# Side-chain replacements in a minibinder against FliW

The target was the flagellar assembly factor FliW from Actinomycetes.

Target sequence: MSIRTASRPIESTMTDPSLGLPTITMAVPMAGFPAHRDFVLVRLNDDGLLYALTSVDNPELRFLVAPPEPFFPDYAPEIENAVFAALNTTDPDRVLLLTVITAGENETTANLLAPIVVDRDTMRAMQVVLNGSGFPVRAIMNRSF

Starting binder: MKKEVFEEILELLKNSKDIREKFILAIAEYLFEEYGDEDYVIDFLRNNFENPEVQKAIKKYLQ

Backbone model:
């Protein structure tokens, strides 16, 4: 089953007296970081355009992430059923996407080839490489194209 | 004063209707929290931002 996943900003589920930050658990570790499973997702912008994904085990390990939909409205990757199985997702419509942001010297980019797929109900996630899709690893974020 | 110009630049971005400008502002604010260095943030904005009004204010900051 391949499902088009709507890309929406992740809203903090801990917005009120809990004061806790949402924790994301990687069902499959991100490449290069096999020892890091638990991350705290911190909203960096009131409009939900930018977040920090910070490792619980090492707070110095942080990824800047953003939902792709506001910037790339035509971005509609097909997510394989194996991903939903690995996440134990019961409702694929409850899955959200985050893309890793690189703030480089001359450009700021989003990795559209390898989104992080997040199950909103369980907060389990994994980074998925969309082999053969043609989506760019460095999609420009800092210009209106 | 440089500080006043720096704040003028952030205000221009804050008032923008362009989500990419708001996004770049969010990154700039994150970088400022991490490094506390206005010059570093201005270099980021200069290199990552094409808005002519902002670039004009950056040139004023760099004088």
């Amino acid at each position: 089953m391949s499902i088009r996943t709507a890309s929406r900003p992740i809203e903090s589920t801990m917005t009120d007296p809990s004061l806790g930050l949402p924790t994301i658990t990687m069902a499959v570790p991100m490449a290069g970081f096999p020892a890091h499973r638990d991350f705290v997702l911190v909203r960096l912008n009131d409009d939900g355009l930018l977040y920090a994904l910070t490792s619980v085990d090492n707070p110095e390990l942080r990824f800047l992430v953003a939902p792709p939909e506001p910037f790339f409205p035509d971005y509609a990757p097909e997510i394989e059923n194996a991903v939903f199985a690995a996440l134990n997702t019961t409702d694929p419509d409850r899955v959200l996407l985050l893309t890793v942001i690189t703030a480089g010297e001359n450009e700021t980019t989003a990795n559209l080839l390898a989104p992080i797929v997040v199950d909103r109900d369980t907060m389990r996630a994994m980074q998925v490489v969309l082999n053969g899709s043609g989506f760019p690893v460095r999609a420009i974020m800092n210009r209106s194209f | 004063m440089k500080k006043e110009v720096f704040e003028e630049i952030l205000e221009l971005l804050k008032n923008s209707k362009d989500i990419r400008e708001k996004f770049i502002l969010a990154i700039a604010e994150y970088l400022f929290e991490e490094y506390g260095d206005e010059d570093y943030v201005i270099d980021f904005l200069r290199n990552n931002f094409e808005n002519p009004e902002v670039q004009k204010a950056i040139k004023k900051y760099l004088q």

All structures, and all judgments of whether binding rose, fell or held, were computed rather than measured.

## Binder helix 2

For D18->G/R20->E/F23->W, predicted binding fell sharply from that of the starting design, the first incumbent. No reliable complex emerged. Binder R20 had hydrogen-bonded to the backbone of target F71, and binder F23 had sat among target L49, L50, F71, I101, T108 and M141. Charge reversal or crowding by tryptophan could have been responsible.

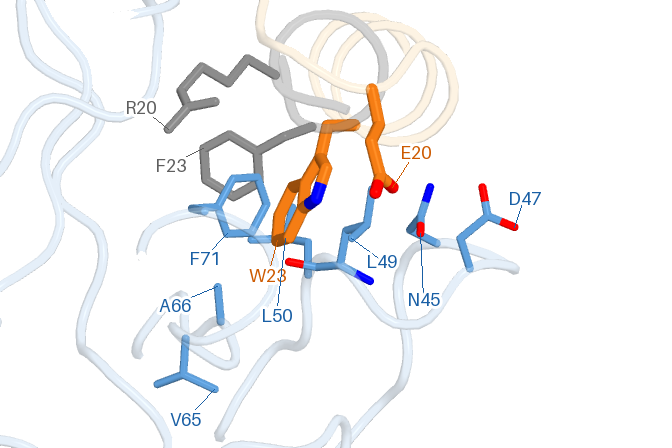
F23->W and R20->E overlaid on the earlier pose near target L49, L50 and F71, with old side chains gray, new ones orange and target residues blue. Here and below, any dashes link polar atoms that lie close in one sampled model; the text goes by what most predictions agree on, which may be fewer bonds.

Judged against the incumbent, the F23->K/I24->V/E34->Q mutant had a far looser modelled hold. Its placement was uncertain. Lysine probably suited the hydrophobic surroundings of binder F23 poorly, although the mutant also shortened binder I24, which had touched target T108 and N142.

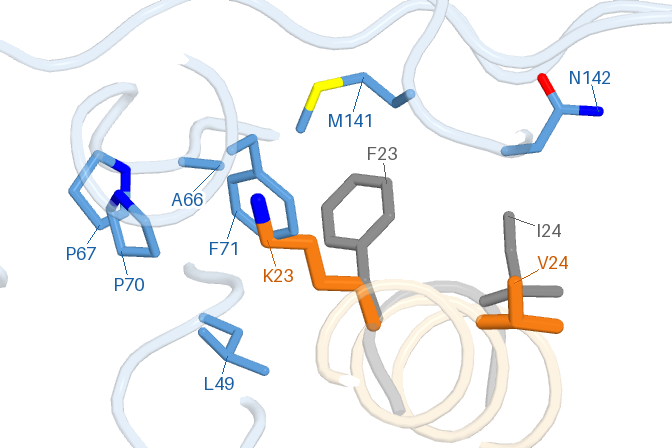
F23->K and I24->V overlaid on the earlier pose near target L49, F71, M141 and N142.

With K22->R/A26->P/E50->L engineered in, the binder was expected to be a far looser partner. No convincing pose was found. Binder A26 had rested against target N45 and L50 from within helix 2, which proline would probably distort.

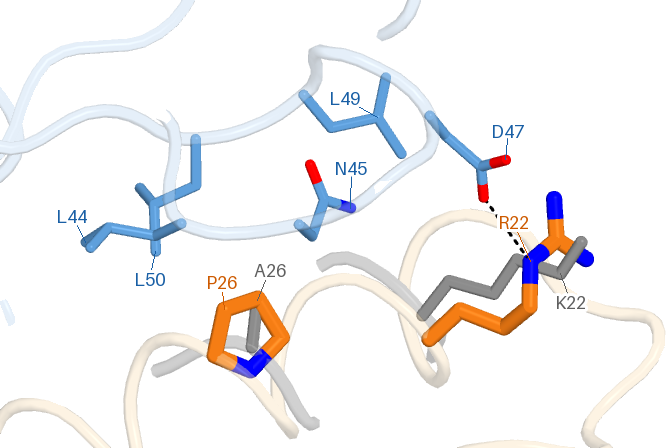
A26->P and K22->R near target N45, D47 and L50.

## Helix 3 and the polar contacts

The predicted effect of I42->A/D43->R/F49->L was an increase in binding, and this mutant became the incumbent. Binder R43 formed a salt bridge with target E105, where aspartate had made no steady contact. Binder F44 and N47 also engaged target A103 and the E105 backbone, respectively. Binder A42 and L49 had no lasting contacts, but their contributions could not be separated from the arginine's.

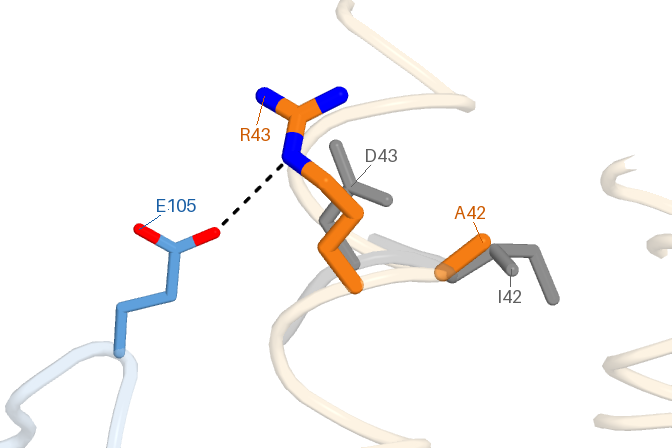
D43->R and I42->A with target E105.

Relative to this new incumbent, the modelled hold of I19->T/R20->N/F44->I was looser. Binder T19 touched target L49 instead of P70 and F71, and binder N20 lost arginine's hydrogen bonds to the target F71 and M141 backbones. Binder I44 only grazed the target loop at G104, so the losses were spread over both helices.

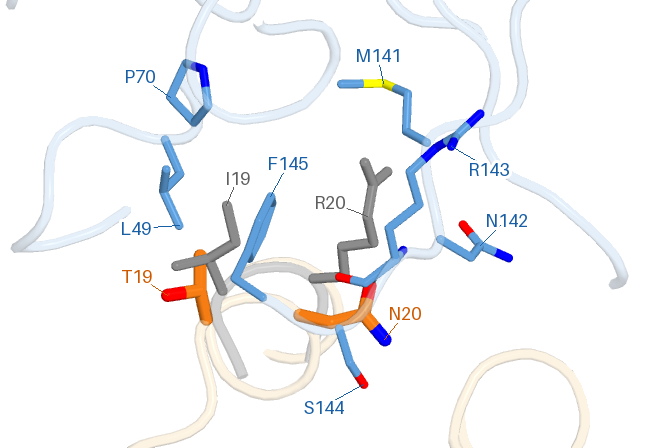
R20->N and I19->T near target L49, P70, M141 and N142.

Introducing K22->E/E34->N/N47->A gave a much looser predicted partner. Binder E22 placed a negative charge beside target D47, formerly a salt-bridge partner. Binder N34 reduced the salt bridge with target R62 to a hydrogen bond, and binder A47 gave up hydrogen bonds to target E105 and N106. Repulsion plausibly compounded these polar losses.

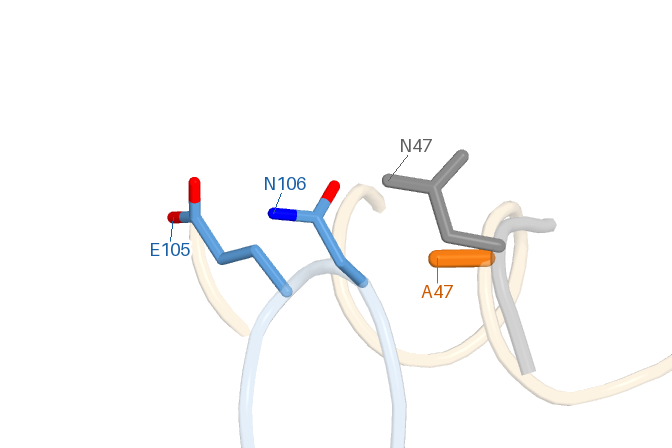
N47->A beside target E105 and N106.

Computed binding showed essentially no change for E34->Q/F44->M/E50->W, and the incumbent stayed. Binder Q34 still hydrogen-bonded to target R62, suggesting that a charge was not essential there. Binder M44 shifted from target A103 and G104 to E105, while binder W50 lost the contact with target R143.

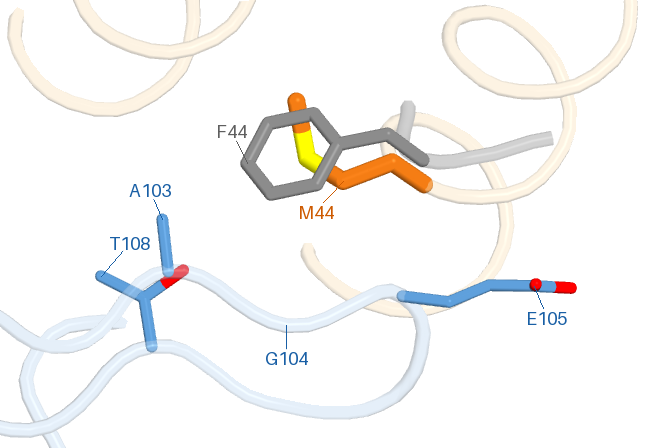
F44->M near target A103, G104 and E105.

## The hydrophobic patch and the neighboring loops

The R20->K/F23->L/R43->E mutant's predicted hold was neither firmer nor looser than the incumbent's, which was retained. Binder L23 kept target L50, F71 and M141, apparently enough of the hydrophobic patch. Binder K20 traded backbone hydrogen bonds for one to target S144. Binder E43 lost the salt bridge to target E105, suggesting that this pairing was dispensable.

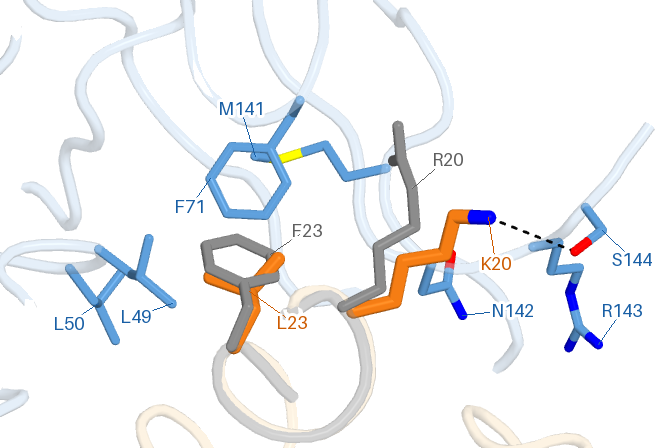
F23->L and R20->K near target L50, F71, M141 and S144.

With Y30->Q/N48->L/E50->A, the target was expected to find the binder a far looser partner. The complex could not be modelled reliably. Binder N48 had hydrogen-bonded to target G104, E105, T108 and N142, a network that a leucine side chain cannot sustain. Glutamine also removed the ring of binder Y30, which had lain against target L44 and L64.

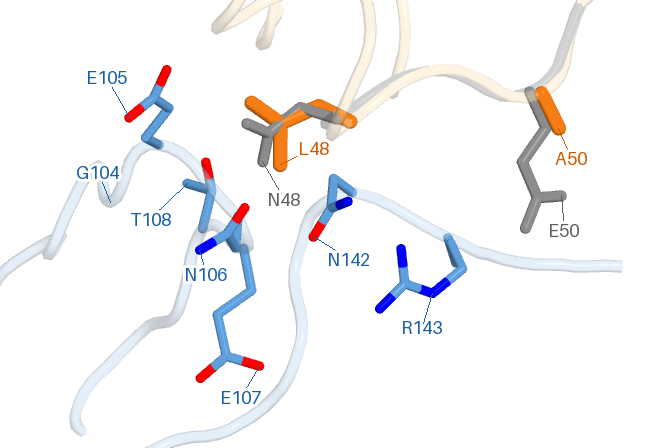
N48->L and E50->A overlaid on the earlier pose near target G104, T108, N142 and R143.

For F44->N/N47->Q/N48->L, the prediction was a large decrease in binding. Again no dependable pose emerged. All these positions had engaged the target's A103–T108 stretch, and the recurrence of N48->L made it a suspect without isolating it.

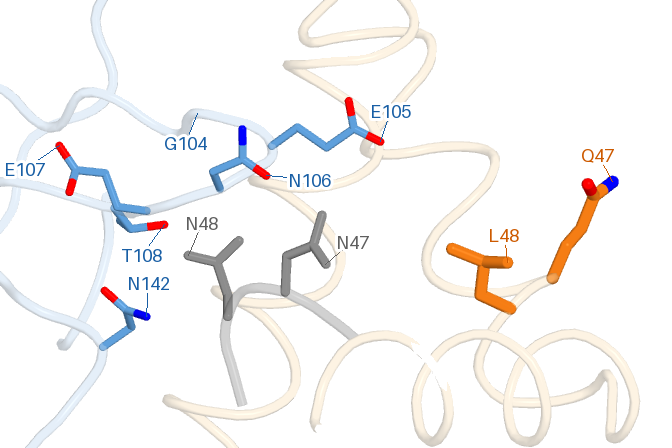
N48->L and N47->Q overlaid on the earlier pose along target G104–T108.

Against the incumbent, F23->L/A26->F/F44->L had a far looser computed hold. Binder L23 made the same contacts as when it was tolerated, which pointed to the other replacements. Binder F26 met target N45 and L49 instead of L50, and binder L44 only brushed target A103–E105. The pose shifted, possibly to accommodate the ring at position 26.

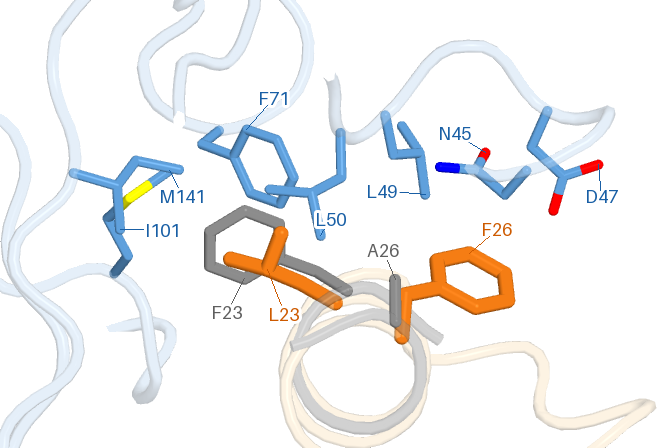
F23->L and A26->F near target N45, L49, L50 and F71.

Carrying K22->R/R43->E/N48->S, the binder was predicted to be an essentially unchanged partner, and it was not adopted. Binder R22 preserved the salt bridge with target D47, while binder E43 again lost target E105. Binder S48 retained only its backbone hydrogen bond to target N142, so the asparagine network was not indispensable. A new salt bridge between binder E50 and target R143 may have compensated.

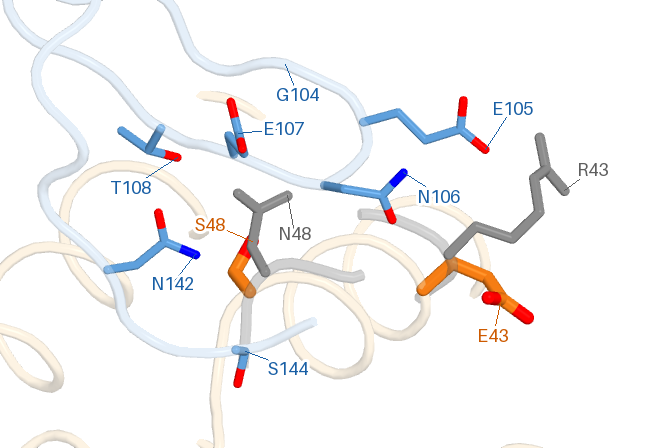
N48->S and R43->E near target E105, T108 and N142.

Predicted binding decreased greatly with R20->E/E34->K/N47->M. The binder had no trustworthy placement. Glutamate could not donate the hydrogen bonds of binder R20, lysine would face the like charge of target R62, and methionine could not reproduce the polar contacts of binder N47.

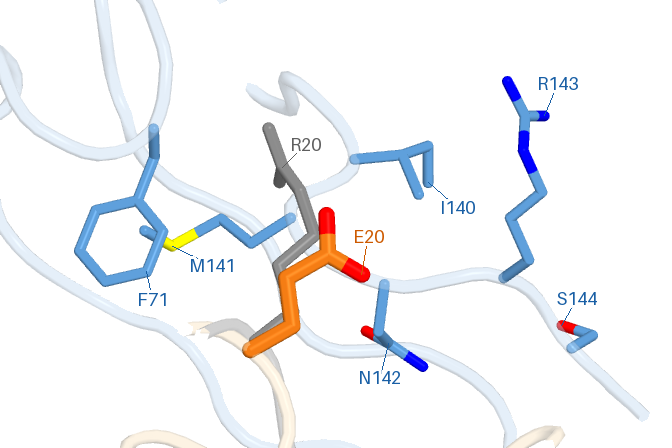
R20->E near target F71, M141 and R143.

The modelled hold of I27->G/E34->R/F44->Y was far looser than the incumbent's. Its pose was unresolved. Glycine removed the side chain with which binder I27 had covered target L50 and A103, and may have weakened the helix. Arginine again put a positive charge opposite target R62.

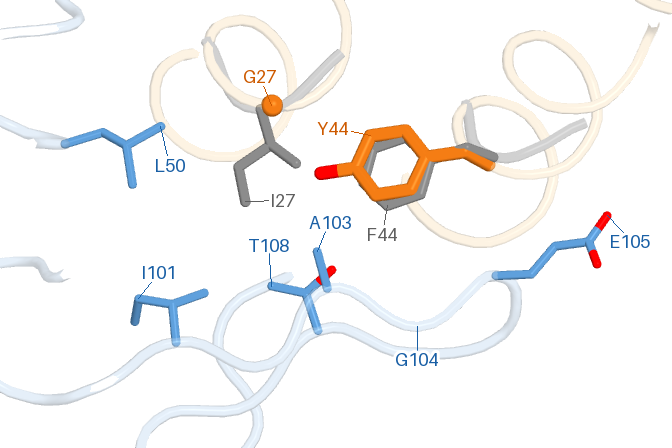
F44->Y and I27->G overlaid on the earlier pose near target L50, A103 and G104.

With L10->K/F23->L/E50->S built in, the binder became a tighter predicted partner and the new incumbent. Binder L23 again contacted target L50, F71 and M141, while binder K10 and S50 made no steady contact. Binder K22 gained packing against target L49, and binder Y40 a hydrogen bond to the target E105 backbone. These changes may have helped, but no single replacement could be credited.

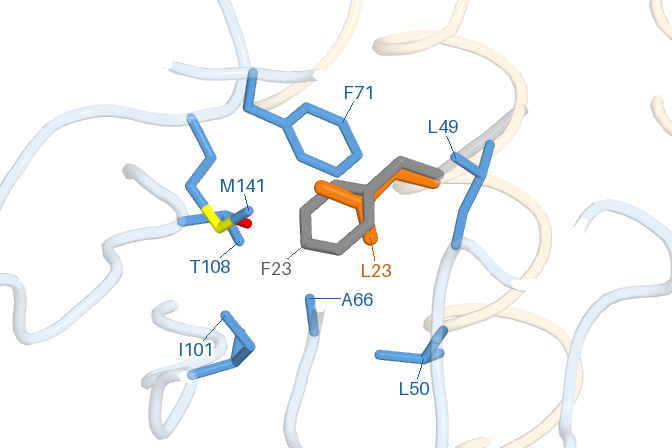
F23->L among target L49, L50, F71 and M141.

## The interface rim and outer surface

The computed change for A26->Y/E34->F/N47->Q was a decrease in binding. Binder Y26 reached more of the target than alanine had, including a hydrogen bond to target D47. However, binder F34 merely lay against target R62, and binder Q47 lost the hydrogen bonds to target E105 and N106. The added packing apparently did not offset these losses.

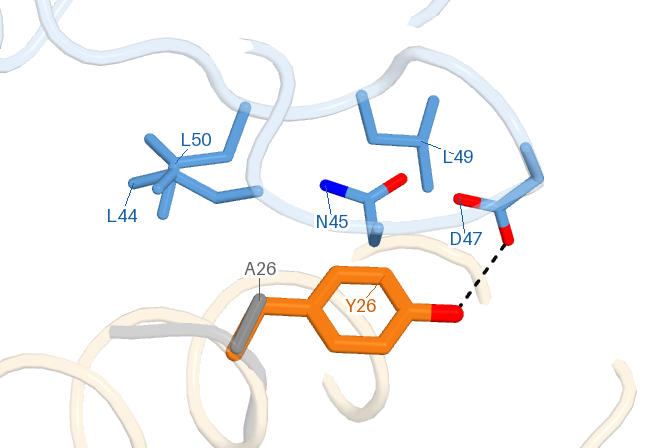
A26->Y beside target N45, D47, L49 and L50.

The N15->E/E33->Q/E38->I mutant's predicted hold matched the incumbent's closely, and it was not carried forward. None of these binder positions steadily touched the target before or after replacement, which probably explained the tolerance.

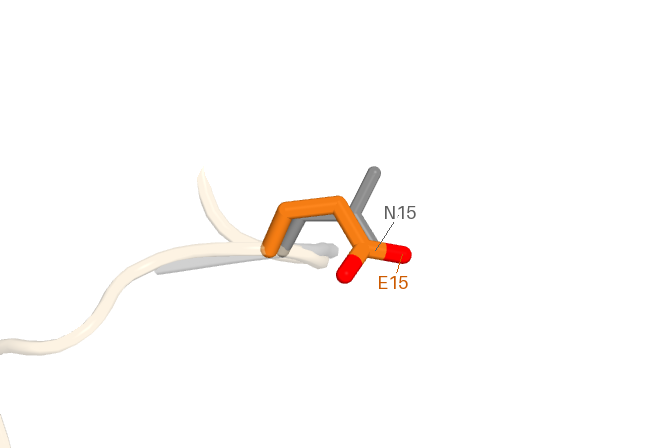
N15->E, with no target residue close enough to be drawn.

Engineering in R43->H/F44->R/N47->K yielded a far looser modelled partner. Binder K47 took over the salt bridge to target E105 as binder H43 relinquished it, and binder R44 hydrogen-bonded to the target G104 backbone. Binder Y40 lost target E105 and binder I24 lost target T108, but the contacts did not readily explain so large a decline.

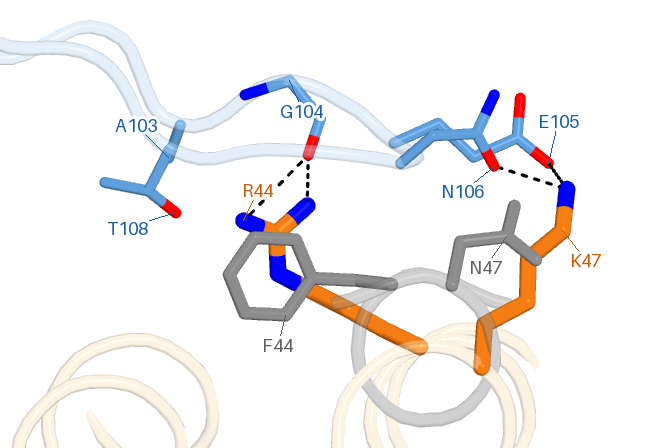
F44->R and N47->K along target A103–N106.

For I27->N/N47->Q/N48->T, predicted binding dropped steeply. No credible complex was obtained. Asparagine put a polar group where binder I27 had met target L50, and branched threonine may have fitted position 48 less well than serine had.

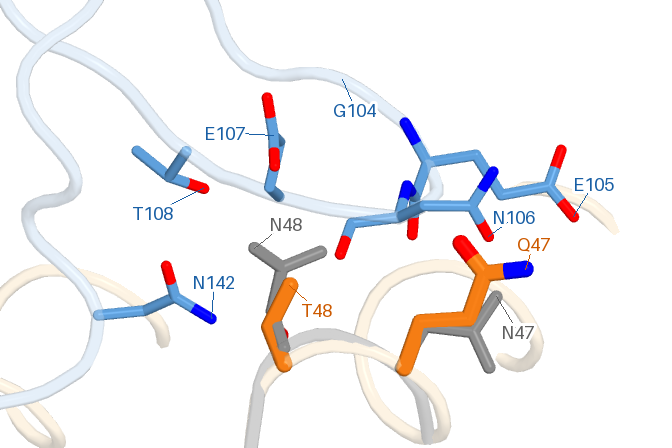
N48->T and N47->Q overlaid on the earlier pose near target G104, N106, T108 and N142.

## The whole interface

The best design combined I42->A/D43->R/F49->L with L10->K/F23->L/E50->S. It was predicted to bind better than the start, with a confidently modelled interface.

Final binder: MKKEVFEEIKELLKNSKDIREKLILAIAEYLFEEYGDEDYVARFLRNNLSNPEVQKAIKKYLQ

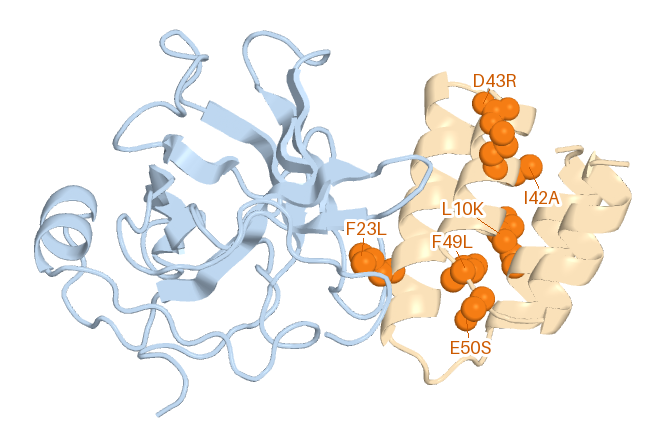
The final complex, with the target pale blue, the binder pale orange and side chains that differ from the start as orange spheres.

Because replacements were always grouped, preferences at individual positions remained inferences. On helix 2, the predictions favored a hydrophobic face against target L50, F71 and M141: leucine or phenylalanine at binder position 23, a small alanine at 26, and isoleucine at 19, 24 and 27. Binder Y30 covered target L44 and L64. Around this face, they favored positive side chains at binder positions 20 and 22, the latter opposite target D47, and glutamate or glutamine at 34 opposite target R62.

On helix 3, they favored phenylalanine or methionine at binder position 44 and asparagine at 47 and 48, facing the target's G104–E107 loop and N142. Serine was tolerated at 48. Binder Y40 added hydrogen bonds to the target backbone, whereas the salt bridge from binder R43 appeared optional.

The predictions disfavored mutants with an acid at binder position 20 or 22, a base at 34, lysine or tryptophan at 23, proline or an aromatic ring at 26, glycine or asparagine at 27, or leucine or threonine at 48. Every mutant that replaced binder N47 also had weaker predicted binding.